Mutations in a nanobody modelled against a bacterial cupin

A methionine on a short helix, flanked by nearby proline and phenylalanine rings, marks the site considered here on a bacterial cupin type-2 domain-containing protein. All structures are computed, and each effect reflects a model's assessment of the predicted interface, not a measurement.

Target sequence: MAVAMALPNCCNQLNAQNMEKKSPEQTSVFPTGDKLPEMFSQYFIGQAYLARLTQNKDLNCPISNVTFEPGCRNNWHSHTGGQILIAISGKGYYQARGEAARLLLPGDIVEIPANVEHWHGAAPDSWFSHLAIECNPQTNKNTWLEPVDDKQYTEAILK

Starting nanobody: QLQLQESGPGLVKPSETLSLTCTVSGGSLDSSKYAWGWIRQPPGKGLEWIGHIYQPVFRFYNPSLENRVTISVDTSKNQFSLKLSSVTAADTAVYYCARKDADNSDPLASDVRGQGTLVTVSS

A model of the two together, with the target as the first chain:
């Protein structure tokens, strides 16, 4: 049985697919950090990681890098202080309640207003990482809501 | 040794805001291994989880209280606080601040806890 040879194009396609499936430690300038501890297990589907990037408490502007394994996403939730996400690596999604999901690629910025219910996470075939900038950290309050189950997730990202 | 100490008024009038501070000494509030939060015990009842903060980005609150609860942190003073608004007699309890191993999913788990402070809600 002879097999057709398309190796040059196959290698280029494999490199593009591999970039989307590679962990951020291979393609990101920010550390992945440690697995989110078990206290988070009821607020996420899948595994995420956290690296705190800022140390100076007097600046009142904590910045972290958050990394999601493929298919990982948080529950619906909101922030009274708002939040800024900056996509760094991979492919992810953001969805505000009542809106269509938005694909996030490196360099995309999401400004999440106070009290807007939303979720975000990785695409099913890609790791995803983003910076999280905590807005109004001294007064911010998070409200965690229901999980984004597989049906909601699939419908949002496939349209 | 790490110690947690609650401070704040022991008497609060109905409809007002209960406000407590926890001072952390002998250790740093700034840790990736631990969450910091509040637990209370009403008279004659079991412990009730109020909420936690983990790495100032993540805050977790008991759903039954979350619309009335704010937990804040002041890392420069190594302190964190509780505000509970619109209190009623049902909020009378011994209030504890606590350190929790973040890898323990039980919200009532604590490996270090303050002495507790009784807060009474009364006219």
């Amino acid at each position: 049985m002879a097999v057709a040879m398309a190796l040059p194009n196959c290698c280029n396609q494999l490199n593009a697919q591999n970039m989307e499936k590679k962990s951020p430690e291979q393609t990101s300038v920010f550390p992945t950090g440690d697995k989110l501890p078990e206290m988070f297990s009821q607020y996420f589907i899948g595994q995420a990681y956290l690296a705190r990037l800022t140390q100076n408490k007097d600046l009142n502007c904590p910045i972290s890098n958050v990394t999601f394994e493929p298919g990982c996403r948080n529950n619906w939730h909101s922030h009274t202080g708002g939040q800024i996400l900056i996509a760094i690596s991979g492919k992810g999604y953001y969805q505000a309640r009542g809106e269509a999901a938005r694909l996030l690629l490196p360099g995309d910025i999401v400004e999440i207003p106070a009290n807007v219910e939303h979720w975000h996470g990785a695409a099913p075939d890609s790791w995803f990482s983003h910076l999280a900038i905590e807005c109004n950290p001294q007064t911010n309050k998070n409200t965690w809501l229901e999980p984004v189950d597989d049906k909601q997730y699939t419908e949002a990202i496939l349209k | 040794q790490l110690q947690l100490q609650e401070s704040g008024p022991g008497l609060v009038k109905p409809s007002e805001t209960l406000s407590l501070t926890c001072t952390v000494s002998g250790g740093s509030l700034d840790s990736s291994k631990y969450a910091w939060g509040w637990i209370r015990q009403p008279p004659g009842k079991g412990l009730e989880w109020i909420g936690h903060i983990y790495q100032p980005v993540f805050r977790f609150y008991n759903p039954s209280l979350e619309n009335r609860v704010t937990i804040s942190v002041d890392t420069s003073k190594n302190q964190f606080s509780l505000k509970l608004s619109s209190v009623t007699a049902a909020d009378t309890a011994v209030y504890y601040c606590a350190r929790k191993d973040a890898d323990n999913s039980d919200p009532l788990a604590s490996d270090v806890r303050g002495q507790g402070t009784l807060v009474t809600v009364s006219s």

Numbering is sequential along each chain, not by an antibody scheme. The methionine is target M39, and it forms a nonpolar patch with P37, F40 and Y43. Nearby target strands carry L50, R52, S64 and W144. The nanobody meets this surface mainly through CDR2, with help from CDR1, CDR3 and the framework. Mutations are always in the binder, and each mutant is built on and compared with the running best, initially the starting design.

(1) Y54R and F58L replace two CDR2 rings, the first lying against target P37, M39 and F40, the second against F40 and L50. The predicted effect is strongly negative, and no reliable binding pose emerges. A charge beside the nonpolar patch and less aromatic surface may both contribute.

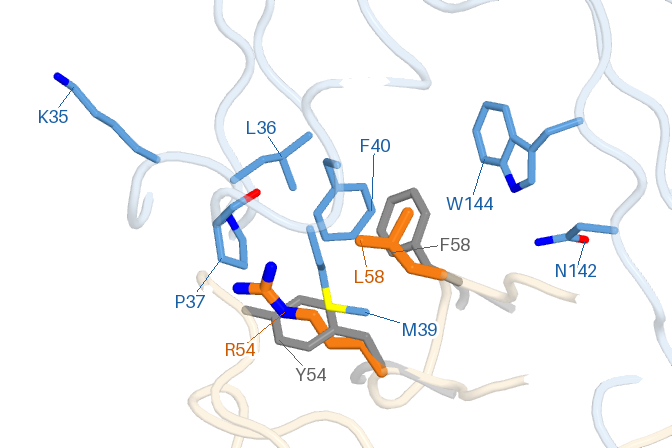
Y54R and F58L overlaid on the starting pose near target P37, M39 and F40, with old side chains gray, new ones orange and target residues blue. Throughout, dashed lines are the polar contacts of just the one model drawn; a bond that most other predictions lack is treated as absent in the text.

(2) P56G removes a CDR2 proline with no stable target contact, while F58Y adds a hydroxyl to the ring touching target F40 and L50. This mutant is predicted to bind better and becomes the running best. Y58 keeps both contacts and hydrogen-bonds to target S64, whereas G56 makes none. The new bond or a freer loop could explain the gain.

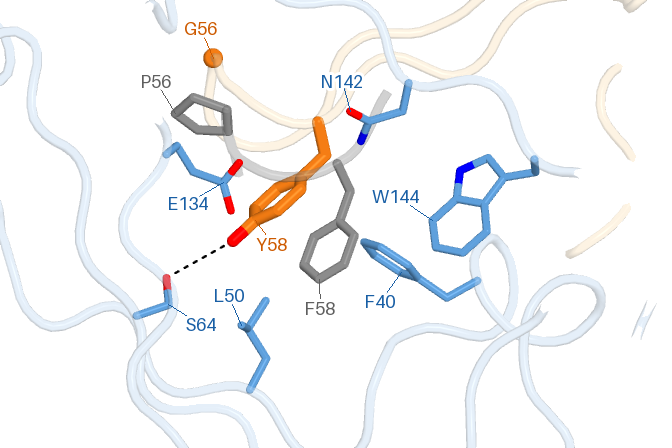
P56G and F58Y with target F40, L50 and S64.

(3) V57S and F60K alter CDR2, where V57 touches target P62 and E134 and F60 touches M39, F40 and Y43. They come with A102F and D103M in CDR3, whose original residues rest on target P37 and hydrogen-bond to the helix backbone. Predicted binding is far worse. The nanobody adopts a different pose, with K60 forming a salt bridge to target E117 and CDR3 lying near target R97. Plausibly, the original patch cannot accommodate the lysine's charge or the bulkier CDR3.

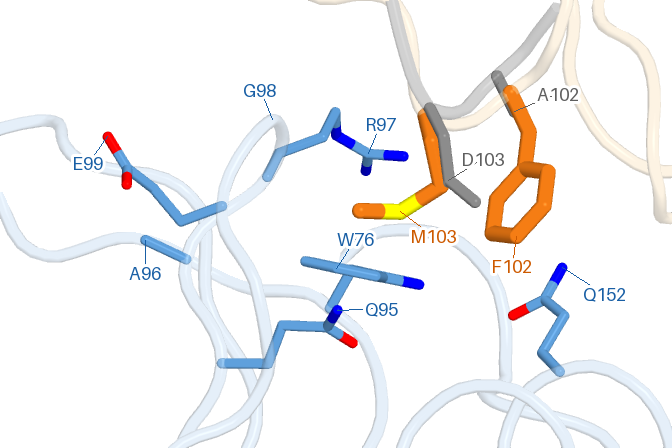
A102F and D103M near target W76, Q95, R97 and Q152, with the earlier binder overlaid on the mutant's pose.

(4) Y58W and Y61N replace two CDR2 tyrosines, one contacting target F40, L50 and S64, the other K141. The predicted effect is neutral, and neither mutation is kept. W58 still covers F40 and L50 without bonding to S64, and N61 has no lasting contact. The larger ring may offset these losses.

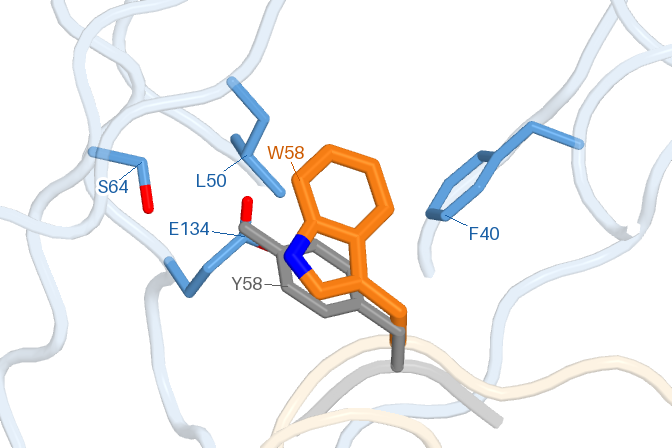
Y58W with target F40, L50 and S64.

(5) V57L lengthens the side chain beside target P62 and E134, and R59A removes an arginine that hydrogen-bonds to the backbone of target P137. The predicted effect is positive, and both are carried forward. L57 rests on P62, A59 only grazes target N142 and W144, and binder F60 gains contact with W144. Trimming the arginine may let CDR2 settle better, though the leucine could equally be responsible.

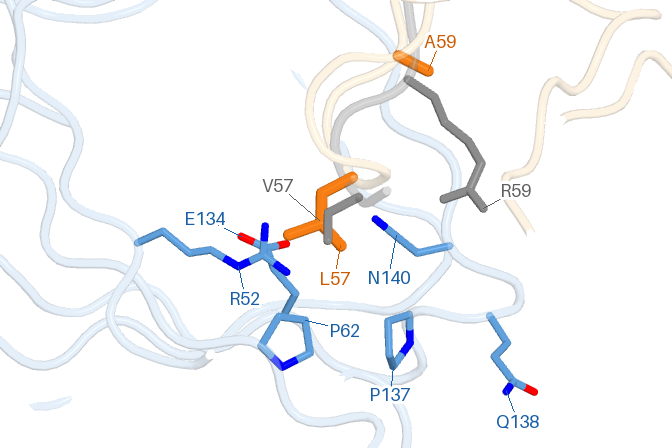
V57L and R59A with target P62, E134 and P137.

(6) Y54H and L57N put more polar groups where tyrosine meets target P37, M39 and F40 and leucine meets P62. The mutant is predicted to bind much worse and cannot be placed with confidence. Both surfaces probably favor a more hydrophobic partner.

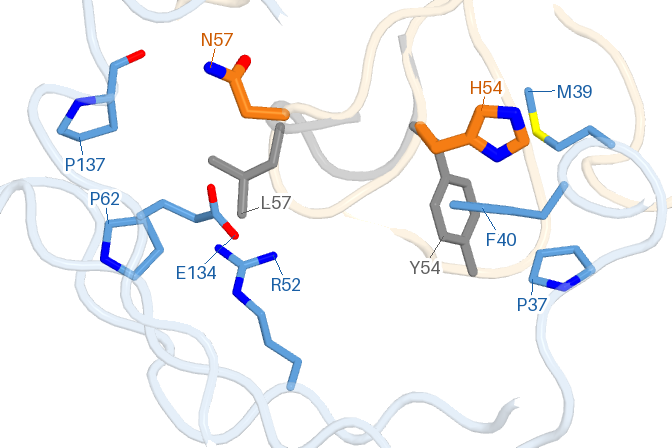
Y54H and L57N overlaid on the earlier pose near target P37, M39, F40 and P62.

(7) F60Y adds a hydroxyl to the ring among target M39, F40, Y43 and W144, and K100Q changes a CDR3 lysine that only brushes M39. A large negative effect is predicted. Y60 retains only M39 and F40, and Q100 has no steady partner. The hydroxyl may sit awkwardly in this pose, but its effect cannot be separated from that of the glutamine.

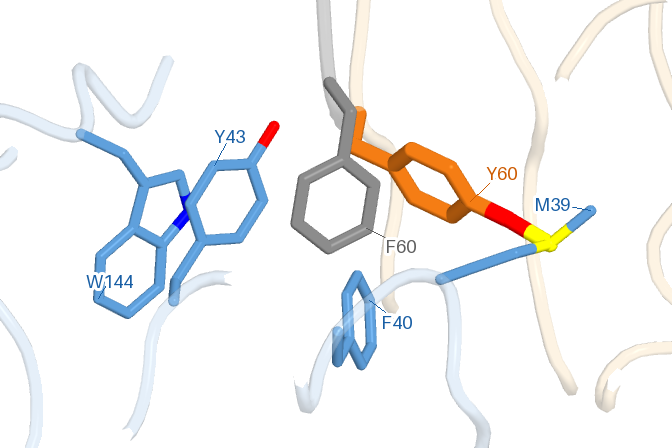
F60Y with target M39, F40, Y43 and W144.

(8) F60I, Y61R, D103S and S105N span two loops. Beforehand, F60 occupies the pocket beside target M39, Y61 touches target K141, D103 contacts target P37 and E38, and S105 skims E38. Predicted binding falls sharply, leaving no dependable pose. Without one, the loss cannot be traced to particular contacts.

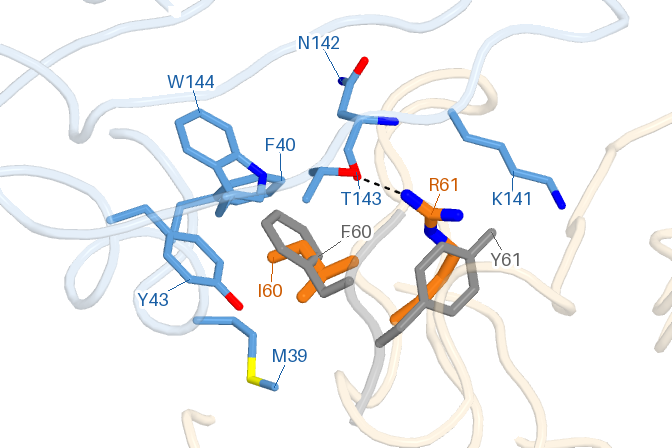
F60I and Y61R with target M39, F40, Y43 and K141.

(9) Y58F removes the hydroxyl from the ring on target F40 and L50, and F60P replaces the ring touching M39, F40, Y43 and W144. The pair is predicted to bind worse. F58 loses L50 and P60 loses W144, suggesting thinner packing against the target strands. Proline may also constrain the backbone.

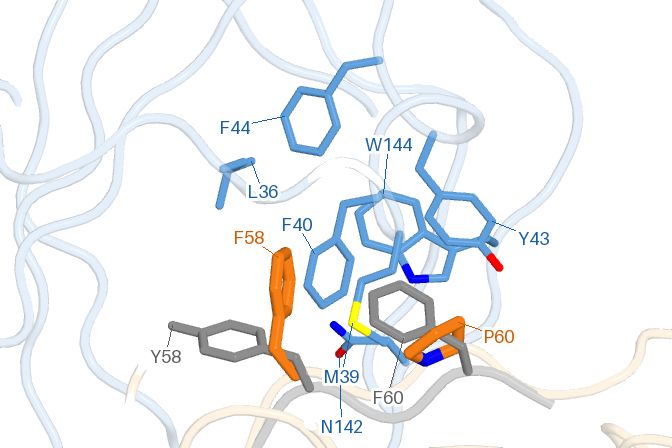
Y58F and F60P with target M39, F40, Y43 and W144.

(10) F60Y returns at the same pocket, now with D103K, which replaces an aspartate touching target P37 and hydrogen-bonding to the E38 backbone. Predicted binding is essentially unchanged, so the running best stands. The pose shifts: Y60 meets target P37, M39, F40 and Y43, K103 makes no stable contact, and binder S32 bonds to target D34. Tyrosine thus seems tolerable at 60 in some settings, perhaps when the nanobody can reposition.

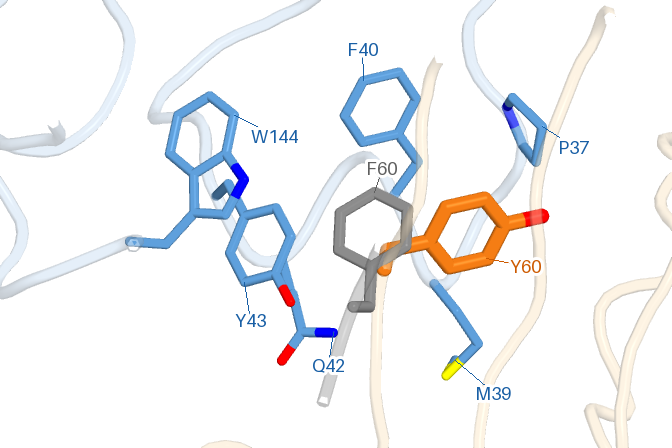
F60Y with target P37, M39, F40 and Y43.

(11) Y54L and Y58Q remove the rings that together cover target P37, M39, F40 and L50. The predicted effect is heavily negative. L54 reaches only M39, while Q58 keeps F40 and hydrogen-bonds to target N142 and W144. These new bonds apparently cannot make up for broad aromatic packing.

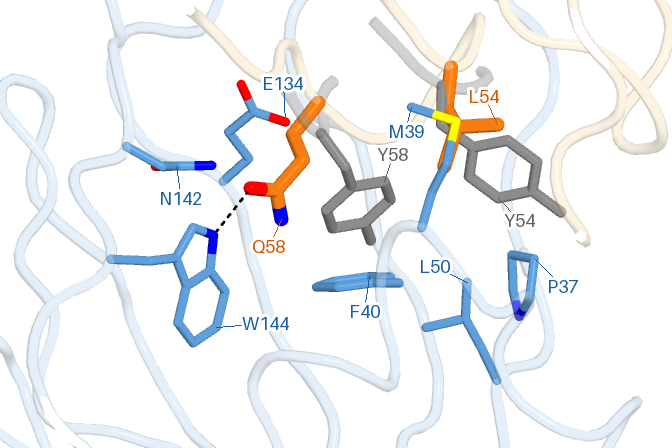
Y54L and Y58Q with target M39, F40, N142 and W144.

(12) L57G deletes the side chain on target P62, and Y58H puts a smaller, more polar ring at the contact with F40 and L50. Binding is predicted to be far worse, with no well-defined complex. Loss of nonpolar surface is a plausible cause, as is excess flexibility from consecutive glycines at 56 and 57.

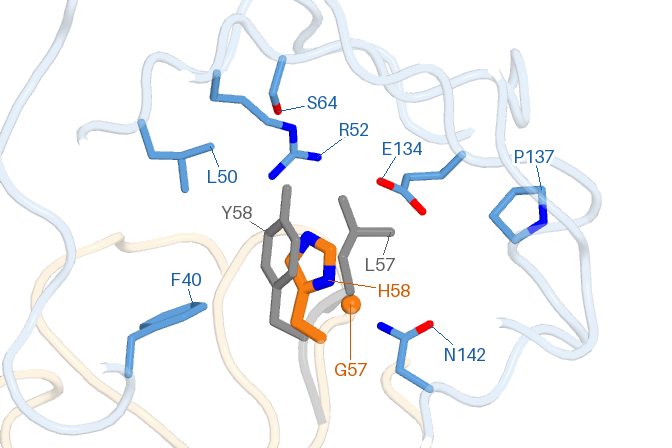
L57G and Y58H overlaid on the earlier pose near target F40, L50 and R52.

(13) D30S and A35L in CDR1 accompany F60L and K100V. In the running best, D30 forms a salt bridge with target K57, A35 touches target M39, K100 grazes it, and F60 sits among M39, F40, Y43 and W144. The predicted effect is positive, and all four enter the running best. In a shifted pose, L35 spans target P37, M39 and F40, L60 keeps all but W144, and S30 has no steady contact. Binder V100 and H52 also press against M39. Fuller enclosure of the methionine probably outweighs the lost salt bridge, although no single mutation can be credited.

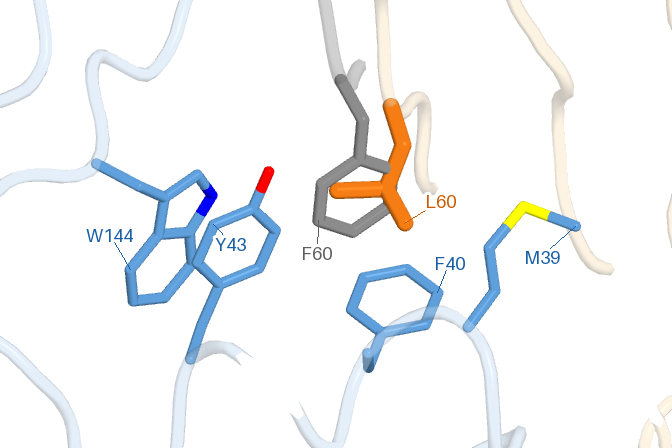
F60L with target M39, F40, Y43 and W144.

(14) L57M and L60T exchange two leucines, one on target R52 and P62, the other on M39, F40 and Y43. This mutant is predicted to bind much worse. M57 preserves its contacts, but T60 reaches only F40, and binder V100 leaves M39. The short, polar threonine is the likelier cause.

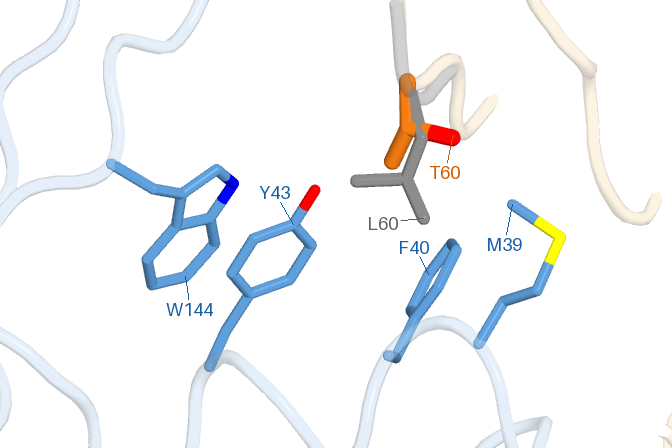
L60T with target M39, F40 and Y43.

(15) L35F enlarges the residue on target P37, M39 and F40, and N104G removes a CDR3 side chain at the fringe of E38 and M39. The predicted effect is markedly negative. Both positions keep their partners, so their own contacts do not explain it. Elsewhere, binder V100 loses packing with M39 and Y58 with target S64, possibly through crowding or a looser CDR3.

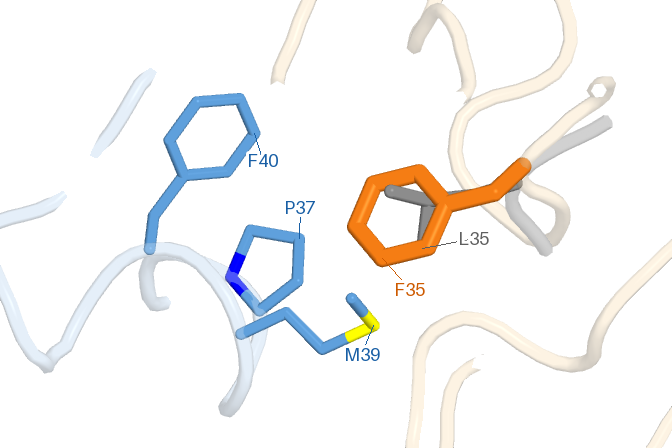
L35F with target P37, M39 and F40.

(16) L35A and Y58F restore two starting residues. L35 covers target P37, M39 and F40, while Y58 now lies along target L50, R52 and S64 and hydrogen-bonds to the serine. Predicted binding is far worse. A35 touches only M39, and F58 rests on F40 and L50 without the bond. Both losses probably matter.

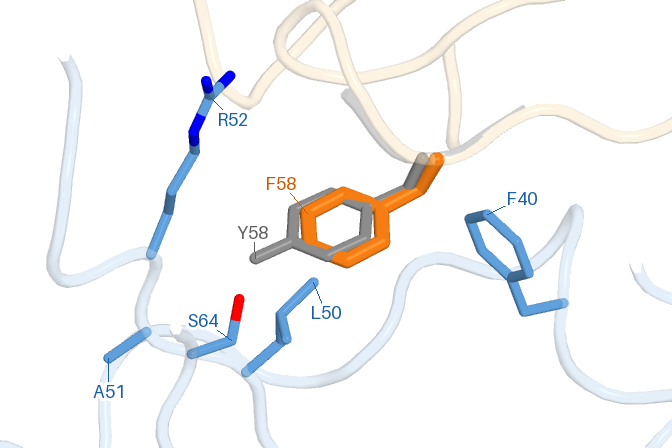
Y58F with target F40, L50, R52 and S64.

(17) Y58R replaces the same tyrosine at target L50, R52 and S64, and L60F replaces the leucine on M39, F40 and Y43. The result is a large negative predicted effect. F60 keeps those three partners, whereas R58 touches F40 and L50 and makes no bond to S64. A positive charge near these nonpolar residues and target R52 is the more likely liability.

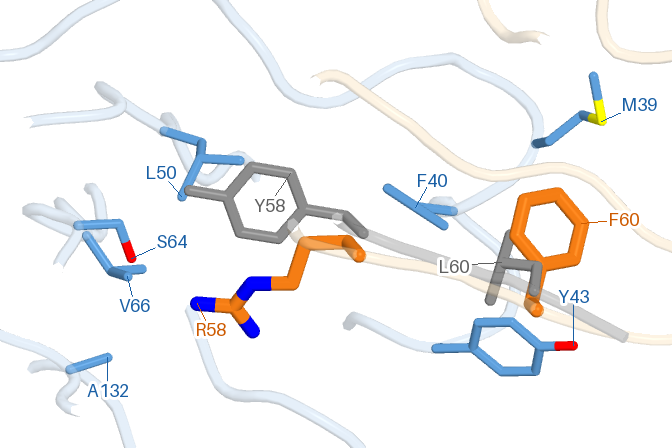
Y58R and L60F with target M39, F40, L50 and S64.

(18) G56M and N104V change residues in only glancing contact with the target, at R52 and at E38 and M39 respectively. No appreciable change in binding is predicted, and neither is retained. M56 merely brushes target Q55 and V104 remains peripheral, so the added nonpolar surface probably stays largely unburied.

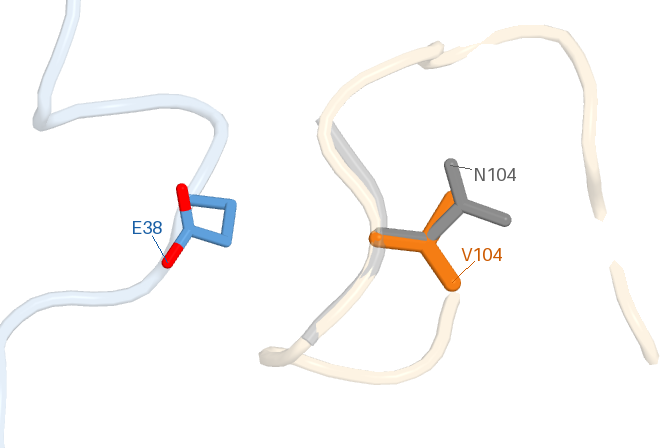
N104V with target E38.

The best design overall is mutant 13, carrying D30S, A35L, P56G, V57L, F58Y, R59A, F60L and K100V. It is predicted to bind far better than the starting nanobody, with a confidently modelled interface.

Final sequence: QLQLQESGPGLVKPSETLSLTCTVSGGSLSSSKYLWGWIRQPPGKGLEWIGHIYQGLYALYNPSLENRVTISVDTSKNQFSLKLSSVTAADTAVYYCARVDADNSDPLASDVRGQGTLVTVSS

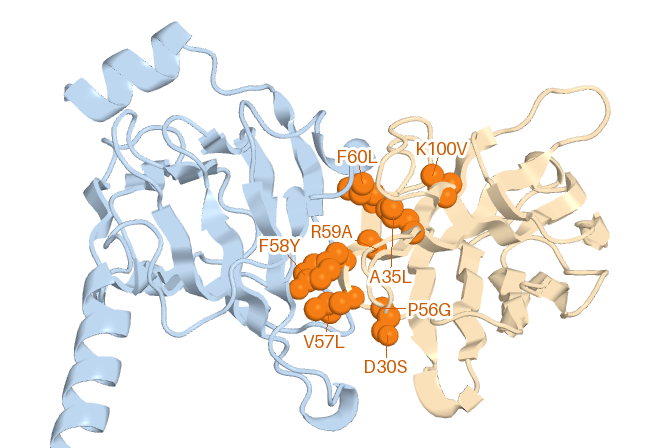
The final complex, with the target pale blue, the binder pale orange and side chains that differ from the start as orange spheres.

The predictions favor a binder that surrounds target M39 and its neighbors with medium-sized nonpolar side chains: leucine at 35 and 60 and valine at 100, supported by binder H52 and P107. They also favor tyrosine at 54, over target P37 and L50, and a large aromatic at 58, where tyrosine can bond to target S64 and tryptophan is tolerated in one background. Leucine at 57 suits target P62 and R52. Hydrogen bonds border this core, from binder S32 to target D34, from the A102 backbone to target E38, and from the framework to target K57, K141 and T143.

Because every mutant combines mutations, these preferences are inferences. With that caution, the predictions argue against losing the tyrosine at 54, placing charged or small polar residues at 58 or 60, stripping the nonpolar side chain from 57, or departing far from leucine's size at 35.